The target was a gamma-butyrobetaine hydroxylase-like N-terminal domain-containing protein: MTTSTPNVTDLKLKRKSRILEISFDNGEQYQLTCEMLRVYSPSAEVHGHGNPKLVTHKKNVNITRIEPVGNYAVKIVFDDGHDTGLFSWQVLYDLATHQVELWEKYLARLRAEKASREPLIAMNIKYN

The starting binder was a nanobody (VHH): QVKLEESGGGLVQAGGSLRLSCAASERPSGAYASAWFRQAPGAEREFVAVITLLLGDTYYADSVKGRFTISRDNAKVTVYLQMNNLKREDTAVYFCAVGKTSSKRNDPERYHYWGQGTQVTVSS

Modelled complex:
Amino acid sequence: MTTSTPNVTDLKLKRKSRILEISFDNGEQYQLTCEMLRVYSPSAEVHGHGNPKLVTHKKNVNITRIEPVGNYAVKIVFDDGHDTGLFSWQVLYDLATHQVELWEKYLARLRAEKASREPLIAMNIKYN
Amino acid sequence: QVKLEESGGGLVQAGGSLRLSCAASERPSGAYASAWFRQAPGAEREFVAVITLLLGDTYYADSVKGRFTISRDNAKVTVYLQMNNLKREDTAVYFCAVGKTSSKRNDPERYHYWGQGTQVTVSS
């Protein structure tokens, strides 16, 4: 394992496209979808009992809030209520730099478990 | 081992078009973006265009903007460069590359895999 993880210098949340743009102090910049961040969230909920839970139905998830934690991480709060993921600079960098293969691995697992990315959409009925 | 192979080069008259392809032997680990560079005799390697592999965002050198289009195959990991309205100044060996991207996308050190190159020659 190489020893130097770059530090995050800027986070730009693009709410309409559901993309987090991440800039690192080594001059690299990446875009990650909110869905990918949700699917790979490093929380006890996802990883806490030995077998990682397959996260499904998050195609349209968005980020509502990003809260700094020290100088080394952020907590990311999603609009589905998930708020337990602590994303260190190392986690963000690993996701950003391996996003293609990680996304393919996720899609393969969805196929193997016959699961879906499509949202479980609640119908909203408006009376006027 | 990942190998990149360019194709589609050749001789074309000024004002003509060519389409270059870059095929990977397998999907490179840690890849974020694919790019085209070019090198004329006696010159340094010059950035041409880049596309991000997952999201499909594109960036172009000013000298080719509006004339060249980078794209990727949705079904396969193949990257293309459509070159229209070719000029004598476009004569070069064209290389495809795969690696990281950044605000310094014209930096060859951001690219970890390189093809052997394909010659494009634009005649008067």

The site spanned a strand region of the target, including Gly27 through Gln31, and a helical surface from Tyr93 to Glu104. In the binder's CDR1, Arg27 lay against target Val100 and formed a salt bridge with Glu104, while the backbone of binder Gly30 hydrogen-bonded to target Glu101. Binder Tyr32 reached both regions, touching target Tyr30 and Gln99 and hydrogen-bonding to the Gln31 backbone.

In CDR2, Leu54 rested on target Gln99 and Trp103, and Leu55 on target Gln31. In CDR3, Lys100 made a salt bridge with target Glu28 and a hydrogen bond to Tyr93, while binder Ser102 met target Gly27 and Glu28.

Numbering is sequential along each chain and follows no antibody scheme. None of these binders was made or assayed, so all structures and binding effects are predictions.

## Variant 1: G30N and L54V

Predicted affinity fell sharply when G30N and L54V were introduced into the starting design, the initial baseline. The variant could not be placed reliably on the target, so its contacts were unknown. Valine may have been too short to cover target Gln99 and Trp103 as leucine had, or asparagine may have disturbed the backbone bond to target Glu101.

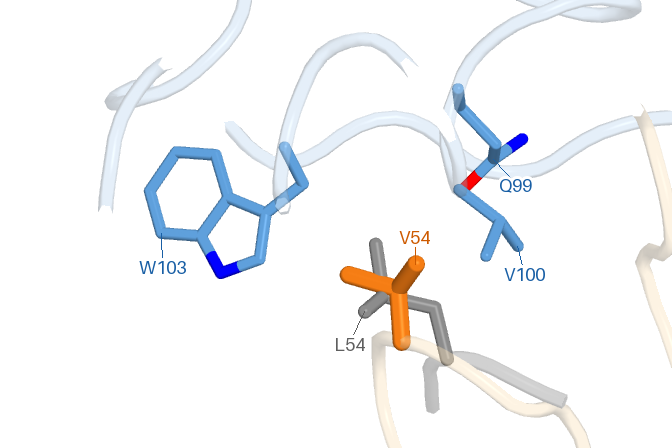
L54V is shown near target Gln99, Val100 and Trp103, with the old side chain in gray, the new one in orange and target residues in blue. Each close-up shows one of several predicted models, with close polar atoms joined by dashes; the text counts only contacts that most of the models share.

## Variant 2: L54M and L55N

The CDR2 pair L54M and L55N was strongly disfavored by the calculation. The leucines had covered target Gln99, Trp103 and Gln31, and no dependable binding mode emerged without them. Methionine is more flexible and asparagine is polar, so together they may have made a poorer packing surface.

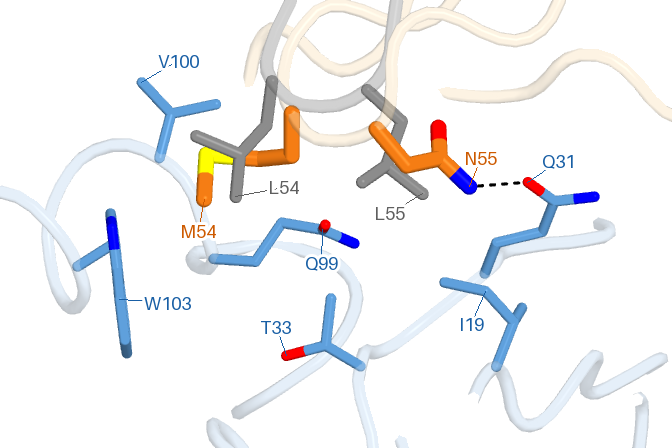
L54M and L55N are shown with target Ile19, Gln31, Thr33, Gln99 and Trp103.

## Variant 3: Y32T

With Y32T alone, the nanobody was expected to be a much weaker binder. Its position on the target became uncertain. Threonine is small and partly polar, and probably could not replace the ring's contact with target Tyr30 and Gln99.

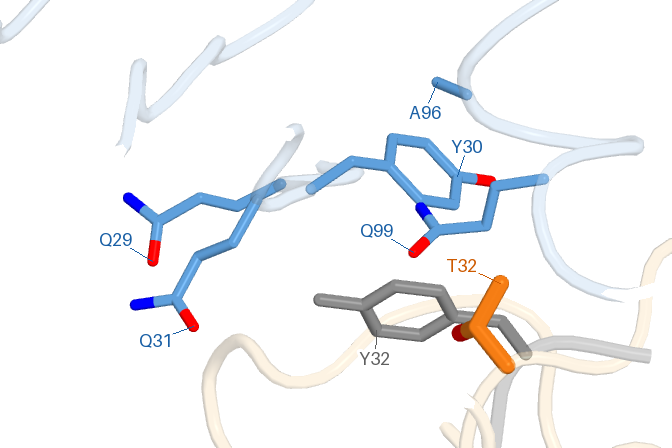
Y32T is shown beside target Tyr30, Gln31 and Gln99.

## Variant 4: G30V and K100R

Combining G30V with K100R was predicted to diminish binding greatly. There was no trustworthy complex to inspect. Arginine kept the positive charge, but its broader tip may have fitted target Glu28 and Tyr93 less well than lysine. Valine could also have strained CDR1 where glycine had bonded to target Glu101.

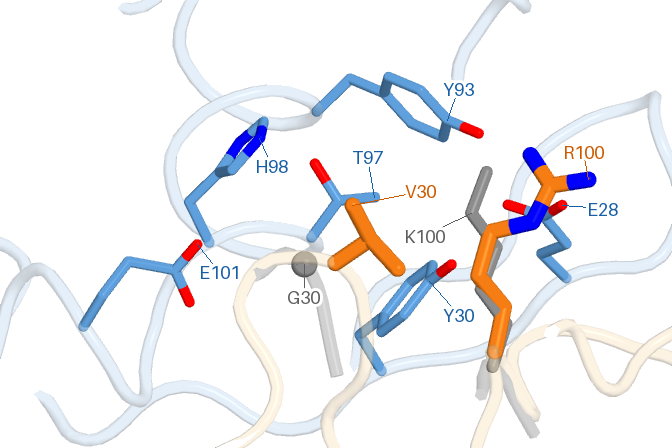
K100R and G30V are laid onto the earlier design's pose, near target Glu28, Tyr93, Thr97 and Glu101.

## Variant 5: S29G

The CDR1 substitution S29G lowered predicted affinity. Serine had only grazed target His98 and Glu101, and glycine kept a marginal contact with Glu101. That small difference did not explain the result, although glycine may have loosened the loop.

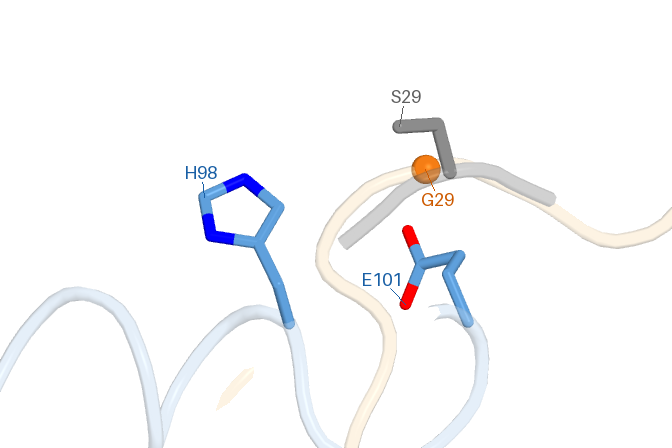
S29G is shown next to target His98 and Glu101.

## Variant 6: T101Q

In CDR3, T101Q caused a steep fall in predicted affinity. Threonine had made only glancing contact with target Glu28, Gln29 and Tyr30, yet the glutamine variant had no well-defined placement. The contacts offered little explanation, but the compact, branched threonine may have helped shape the loop.

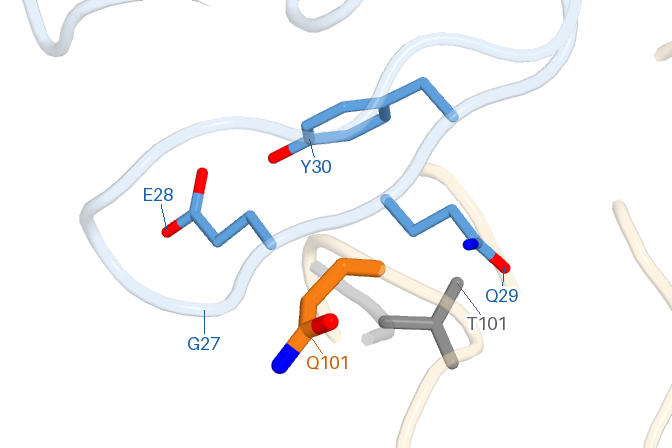
T101Q is shown along target Gly27, Glu28, Gln29 and Tyr30.

## Variant 7: R27M and Y32N

The calculation heavily disfavored R27M together with Y32N. No convincing complex was obtained. Methionine could not reproduce the salt bridge to target Glu104, and asparagine offered little nonpolar surface to target Tyr30 and Gln99. Given the Y32T result, the loss of bulk at binder position 32 may have been enough.

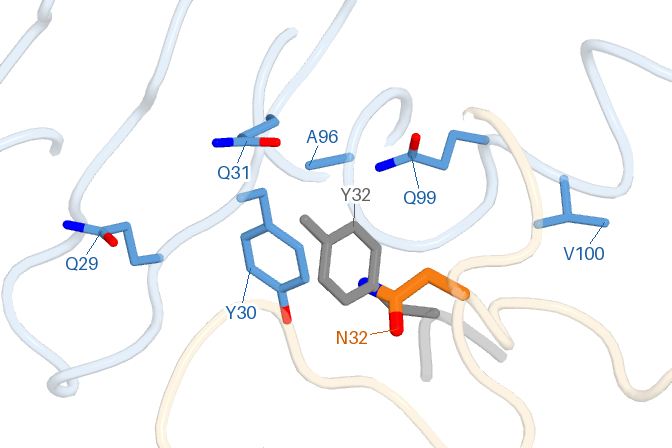
Y32N is shown among target Tyr30, Gln31, Ala96 and Gln99.

## Variant 8: L55I and S103N

Predicted affinity rose with L55I and S103N, and both were carried into a new baseline. Whereas Leu55 had rested on target Gln31, Ile55 also reached target Ile19 and Thr33. Binder position 103 only brushed target Gly27 before and after. A better fit of isoleucine against the strands was the likelier cause, though neither substitution was tried alone.

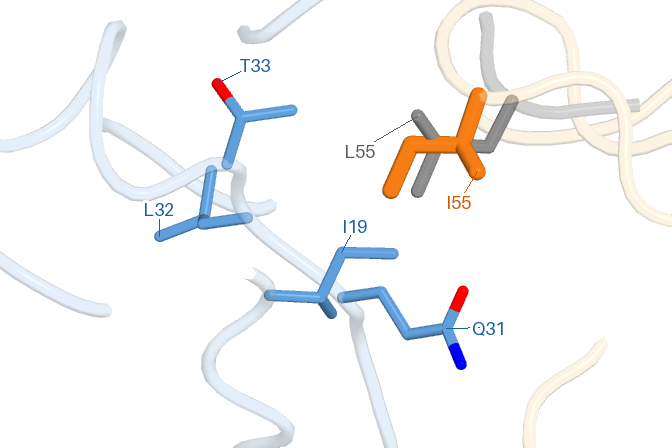
L55I is shown with target Ile19, Gln31, Leu32 and Thr33.

## Variant 9: Y32L

Adding Y32L gave what was expected to be a weaker binder than the new baseline. Leucine still touched target Tyr30 and Gln99 but lacked tyrosine's hydrogen bond to the Gln31 backbone. Binder Gly30 regained its backbone bond to target Glu101, which the baseline lacked. Leucine's fit was apparently not good enough to make up for the lost ring and hydroxyl.

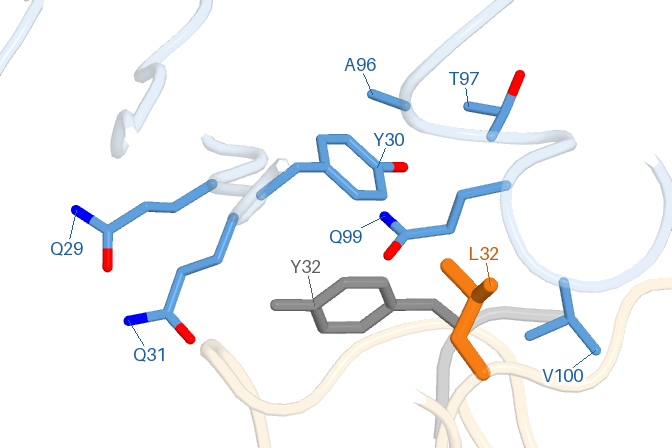
Y32L is shown near target Tyr30, Gln31, Thr97 and Gln99.

## Variant 10: A31V and L54V

Together, A31V and L54V were predicted to diminish binding severely. Binder Ala31 had been just within reach of target Thr97 and Val100, and the variant's placement was too uncertain to show whether valine crowded them. Both variants containing L54V had fared badly, suggesting that leucine's reach toward target Trp103 mattered, but each included another substitution.

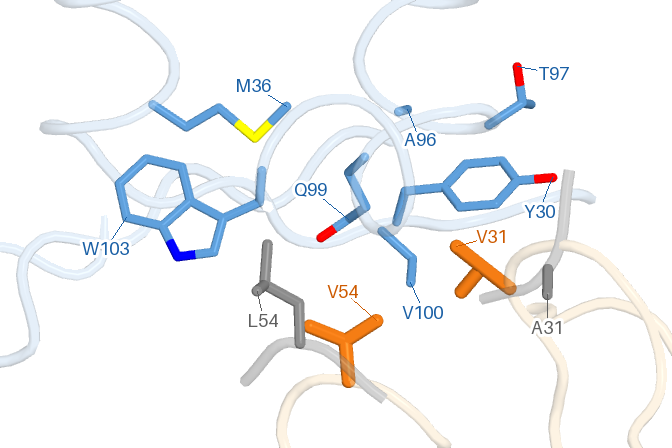
A31V and L54V are shown with target Met36, Thr97, Gln99, Val100 and Trp103.

## Variant 11: S34A

S34A left predicted affinity essentially unchanged and was not kept. Neither serine nor alanine at this CDR1 position made a lasting contact with the target. Elsewhere, binder Gly30 bonded to target Glu101 and binder Thr101 settled against target Glu28, with no evident net benefit.

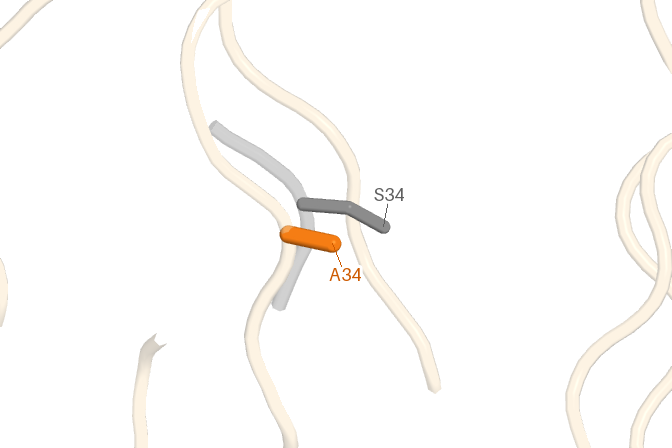
S34A is shown with no target residue close enough to be drawn.

## Variant 12: Y32I

Y32I was predicted to boost binding and joined the baseline. Like leucine, isoleucine kept contact with target Tyr30 and Gln99 and gave up the bond to Gln31. Binder Arg27 gained contact with target Glu101, the Gly30 backbone bonded to that same glutamate, and binder Leu54 reached target Leu32. In exchange, Arg27 lost its salt bridge to target Glu104, and Ile55 its contact with target Thr33.

The tyrosine hydrogen bond was therefore dispensable in the model. The contrast with leucine pointed to shape: isoleucine branches closer to the backbone and may have seated the neighboring loops better. Threonine branches there too, so nonpolar bulk seemed necessary as well.

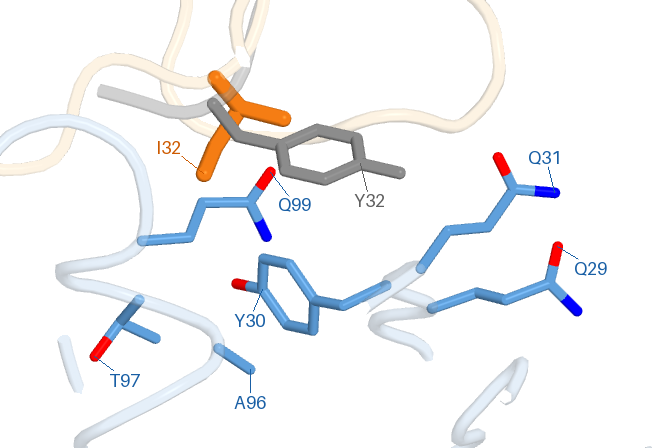
Y32I is shown beside target Tyr30, Gln31, Ala96 and Gln99.

## Variant 13: G30E and I32L

Predicted affinity dropped far below the baseline with G30E and I32L. The calculation found no reliable binding mode. Leucine had already been disfavored at binder position 32, and glutamate placed a negative charge where Gly30 had approached target Glu101, so repulsion may have added to the cost.

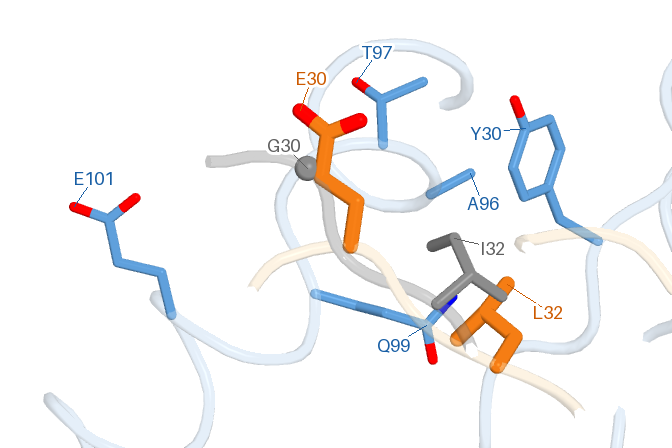
I32L and G30E are shown with target Tyr30, Thr97, Gln99 and Glu101.

## Variant 14: G30R and N103R

The variant carrying G30R and N103R was expected to be a stronger binder and became the baseline. In place of glycine's backbone bond to target Glu101, Arg30 hydrogen-bonded to target Tyr93 and lay against Thr97. Binder Asn103 had by now acquired a bond to the target Gly27 backbone, which Arg103 kept while adding contact with target Gln29. Framework Asn74 also met target Val100, although binder Ser102 lost a bond to the target Gln29 backbone.

Arginine can pack with its long stem and donate hydrogen bonds at its tip, which plausibly suited both positions, but their contributions could not be separated. Glycine at binder position 30 was evidently replaceable, despite the earlier pairs containing asparagine, valine or glutamate there.

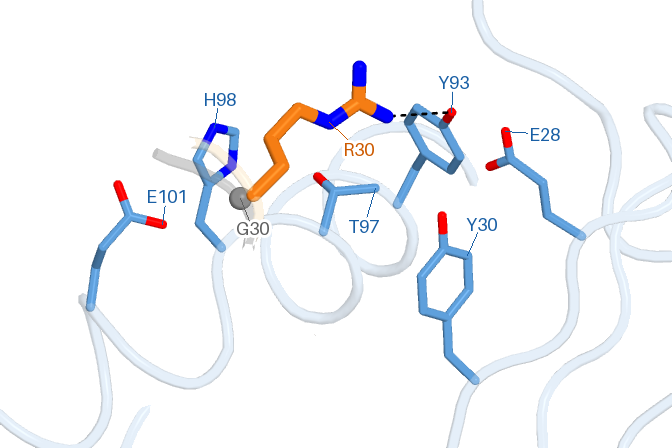
G30R is shown near target Glu28, Tyr93, Thr97 and Glu101.

## Variant 15: I32Q

I32Q was disfavored by the calculation. Glutamine still contacted target Tyr30 and Gln99, but binder Arg103 lost its bond to the target Gly27 backbone. A flexible, polar side chain probably fitted these same neighbors less well than a compact, nonpolar one.

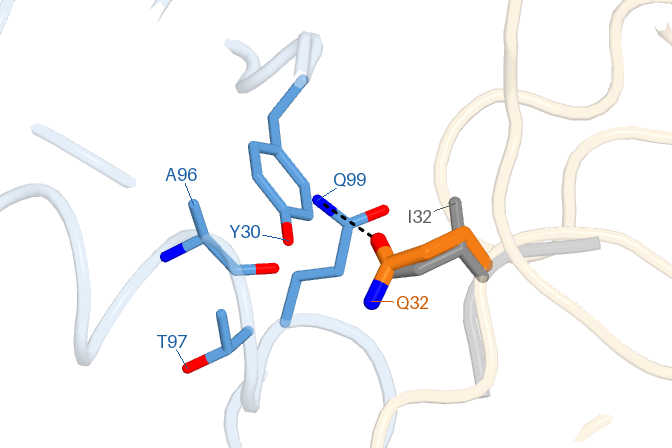
I32Q is shown among target Tyr30, Ala96, Thr97 and Gln99.

## Variant 16: L53G and T101K

Pairing L53G with T101K brought a large fall in predicted affinity. Binder position 53 remained at the fringe of the interface near target Val100. Lys101, where threonine had only skimmed target Gln29, bonded to that residue's backbone and lay against both Gln29 and Tyr30. Binder Arg30 gained a salt bridge to target Asp94 and contact with His98, and binder Ile32 reached target Thr97.

However, binder Leu54 lost target Leu32 and Met36, and binder Arg27 lost target Val100. Glycine may have left CDR2 poorly supported, with the loss of nonpolar packing outweighing the new contacts.

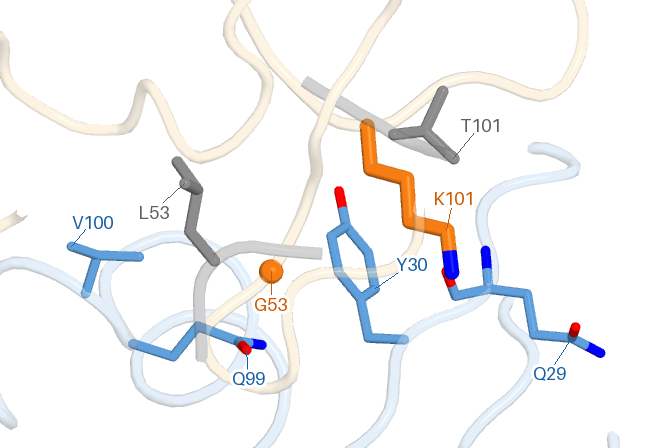
T101K and L53G are shown with target Gln29, Tyr30, Gln99 and Val100.

## Variant 17: R27S and R103N

R27S with R103N was predicted to diminish binding. Binder Arg27 had covered target Val100 and Glu101, whereas serine made no persistent contact, and framework Asn74 lost target Val100 and Glu104.

Along the strand, binder Asn103 bonded to the backbones of target Gly27 and Gln29. Binder Lys100 gained a backbone bond to target Tyr30, and Thr101 touched target Glu28 and Tyr30. These additions apparently did not compensate for the losses on the helical side.

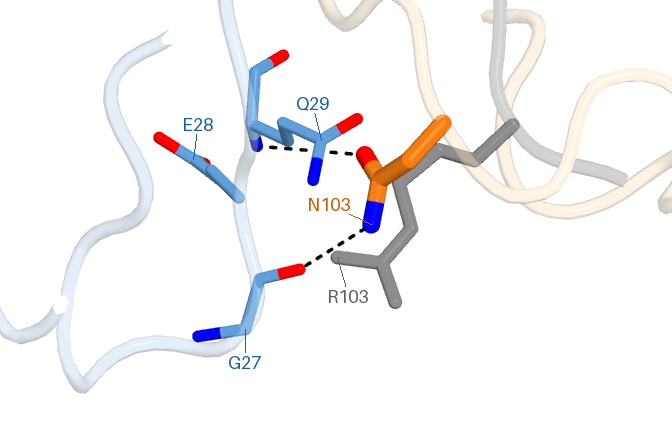
R103N is shown beside target Gly27, Glu28 and Gln29.

## The best design and what the predictions favor

The best design was variant 14, which carried G30R, Y32I, L55I and S103R relative to the start and was expected to be a much stronger binder: QVKLEESGGGLVQAGGSLRLSCAASERPSRAIASAWFRQAPGAEREFVAVITLLIGDTYYADSVKGRFTISRDNAKVTVYLQMNNLKREDTAVYFCAVGKTSRKRNDPERYHYWGQGTQVTVSS

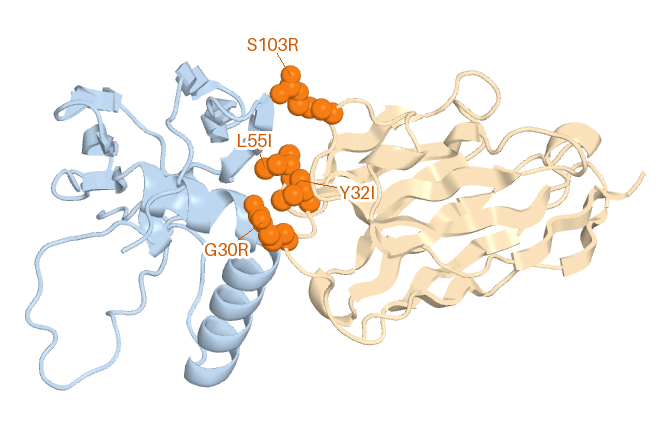
The whole final complex is shown with the target in pale blue, the binder in pale orange and the side chains that differ from the start as orange spheres.

The predictions favored a binder that held the strands and the helical surface together through well-shaped nonpolar side chains. Isoleucine was the best residue tried at binder position 32, against target Tyr30 and Gln99, and this was the only gain isolated by a single substitution. Beside it, binder Leu54 covered target Leu32, Met36, Gln99 and Trp103, while binder Ile55 met target Ile19.

Around that center, the favored design used long side chains able to pack or donate hydrogen bonds. Arg27 lay on target Val100 and Glu101, Arg30 engaged target Tyr93 and Thr97, and Arg103 reached target Gly27 and Gln29. Framework Asn74 extended the interface over target Val100 and Glu104.

The calculation disfavored polar residues or leucine at binder position 32, glycine at 29 and glutamine at 101. Paired substitutions argued less directly against replacing Arg27, Leu53 or Leu54, and against an acidic residue at position 30. Extra hydrogen bonds along the strand were not favored when they came with lost packing on target Leu32, Met36 or Val100.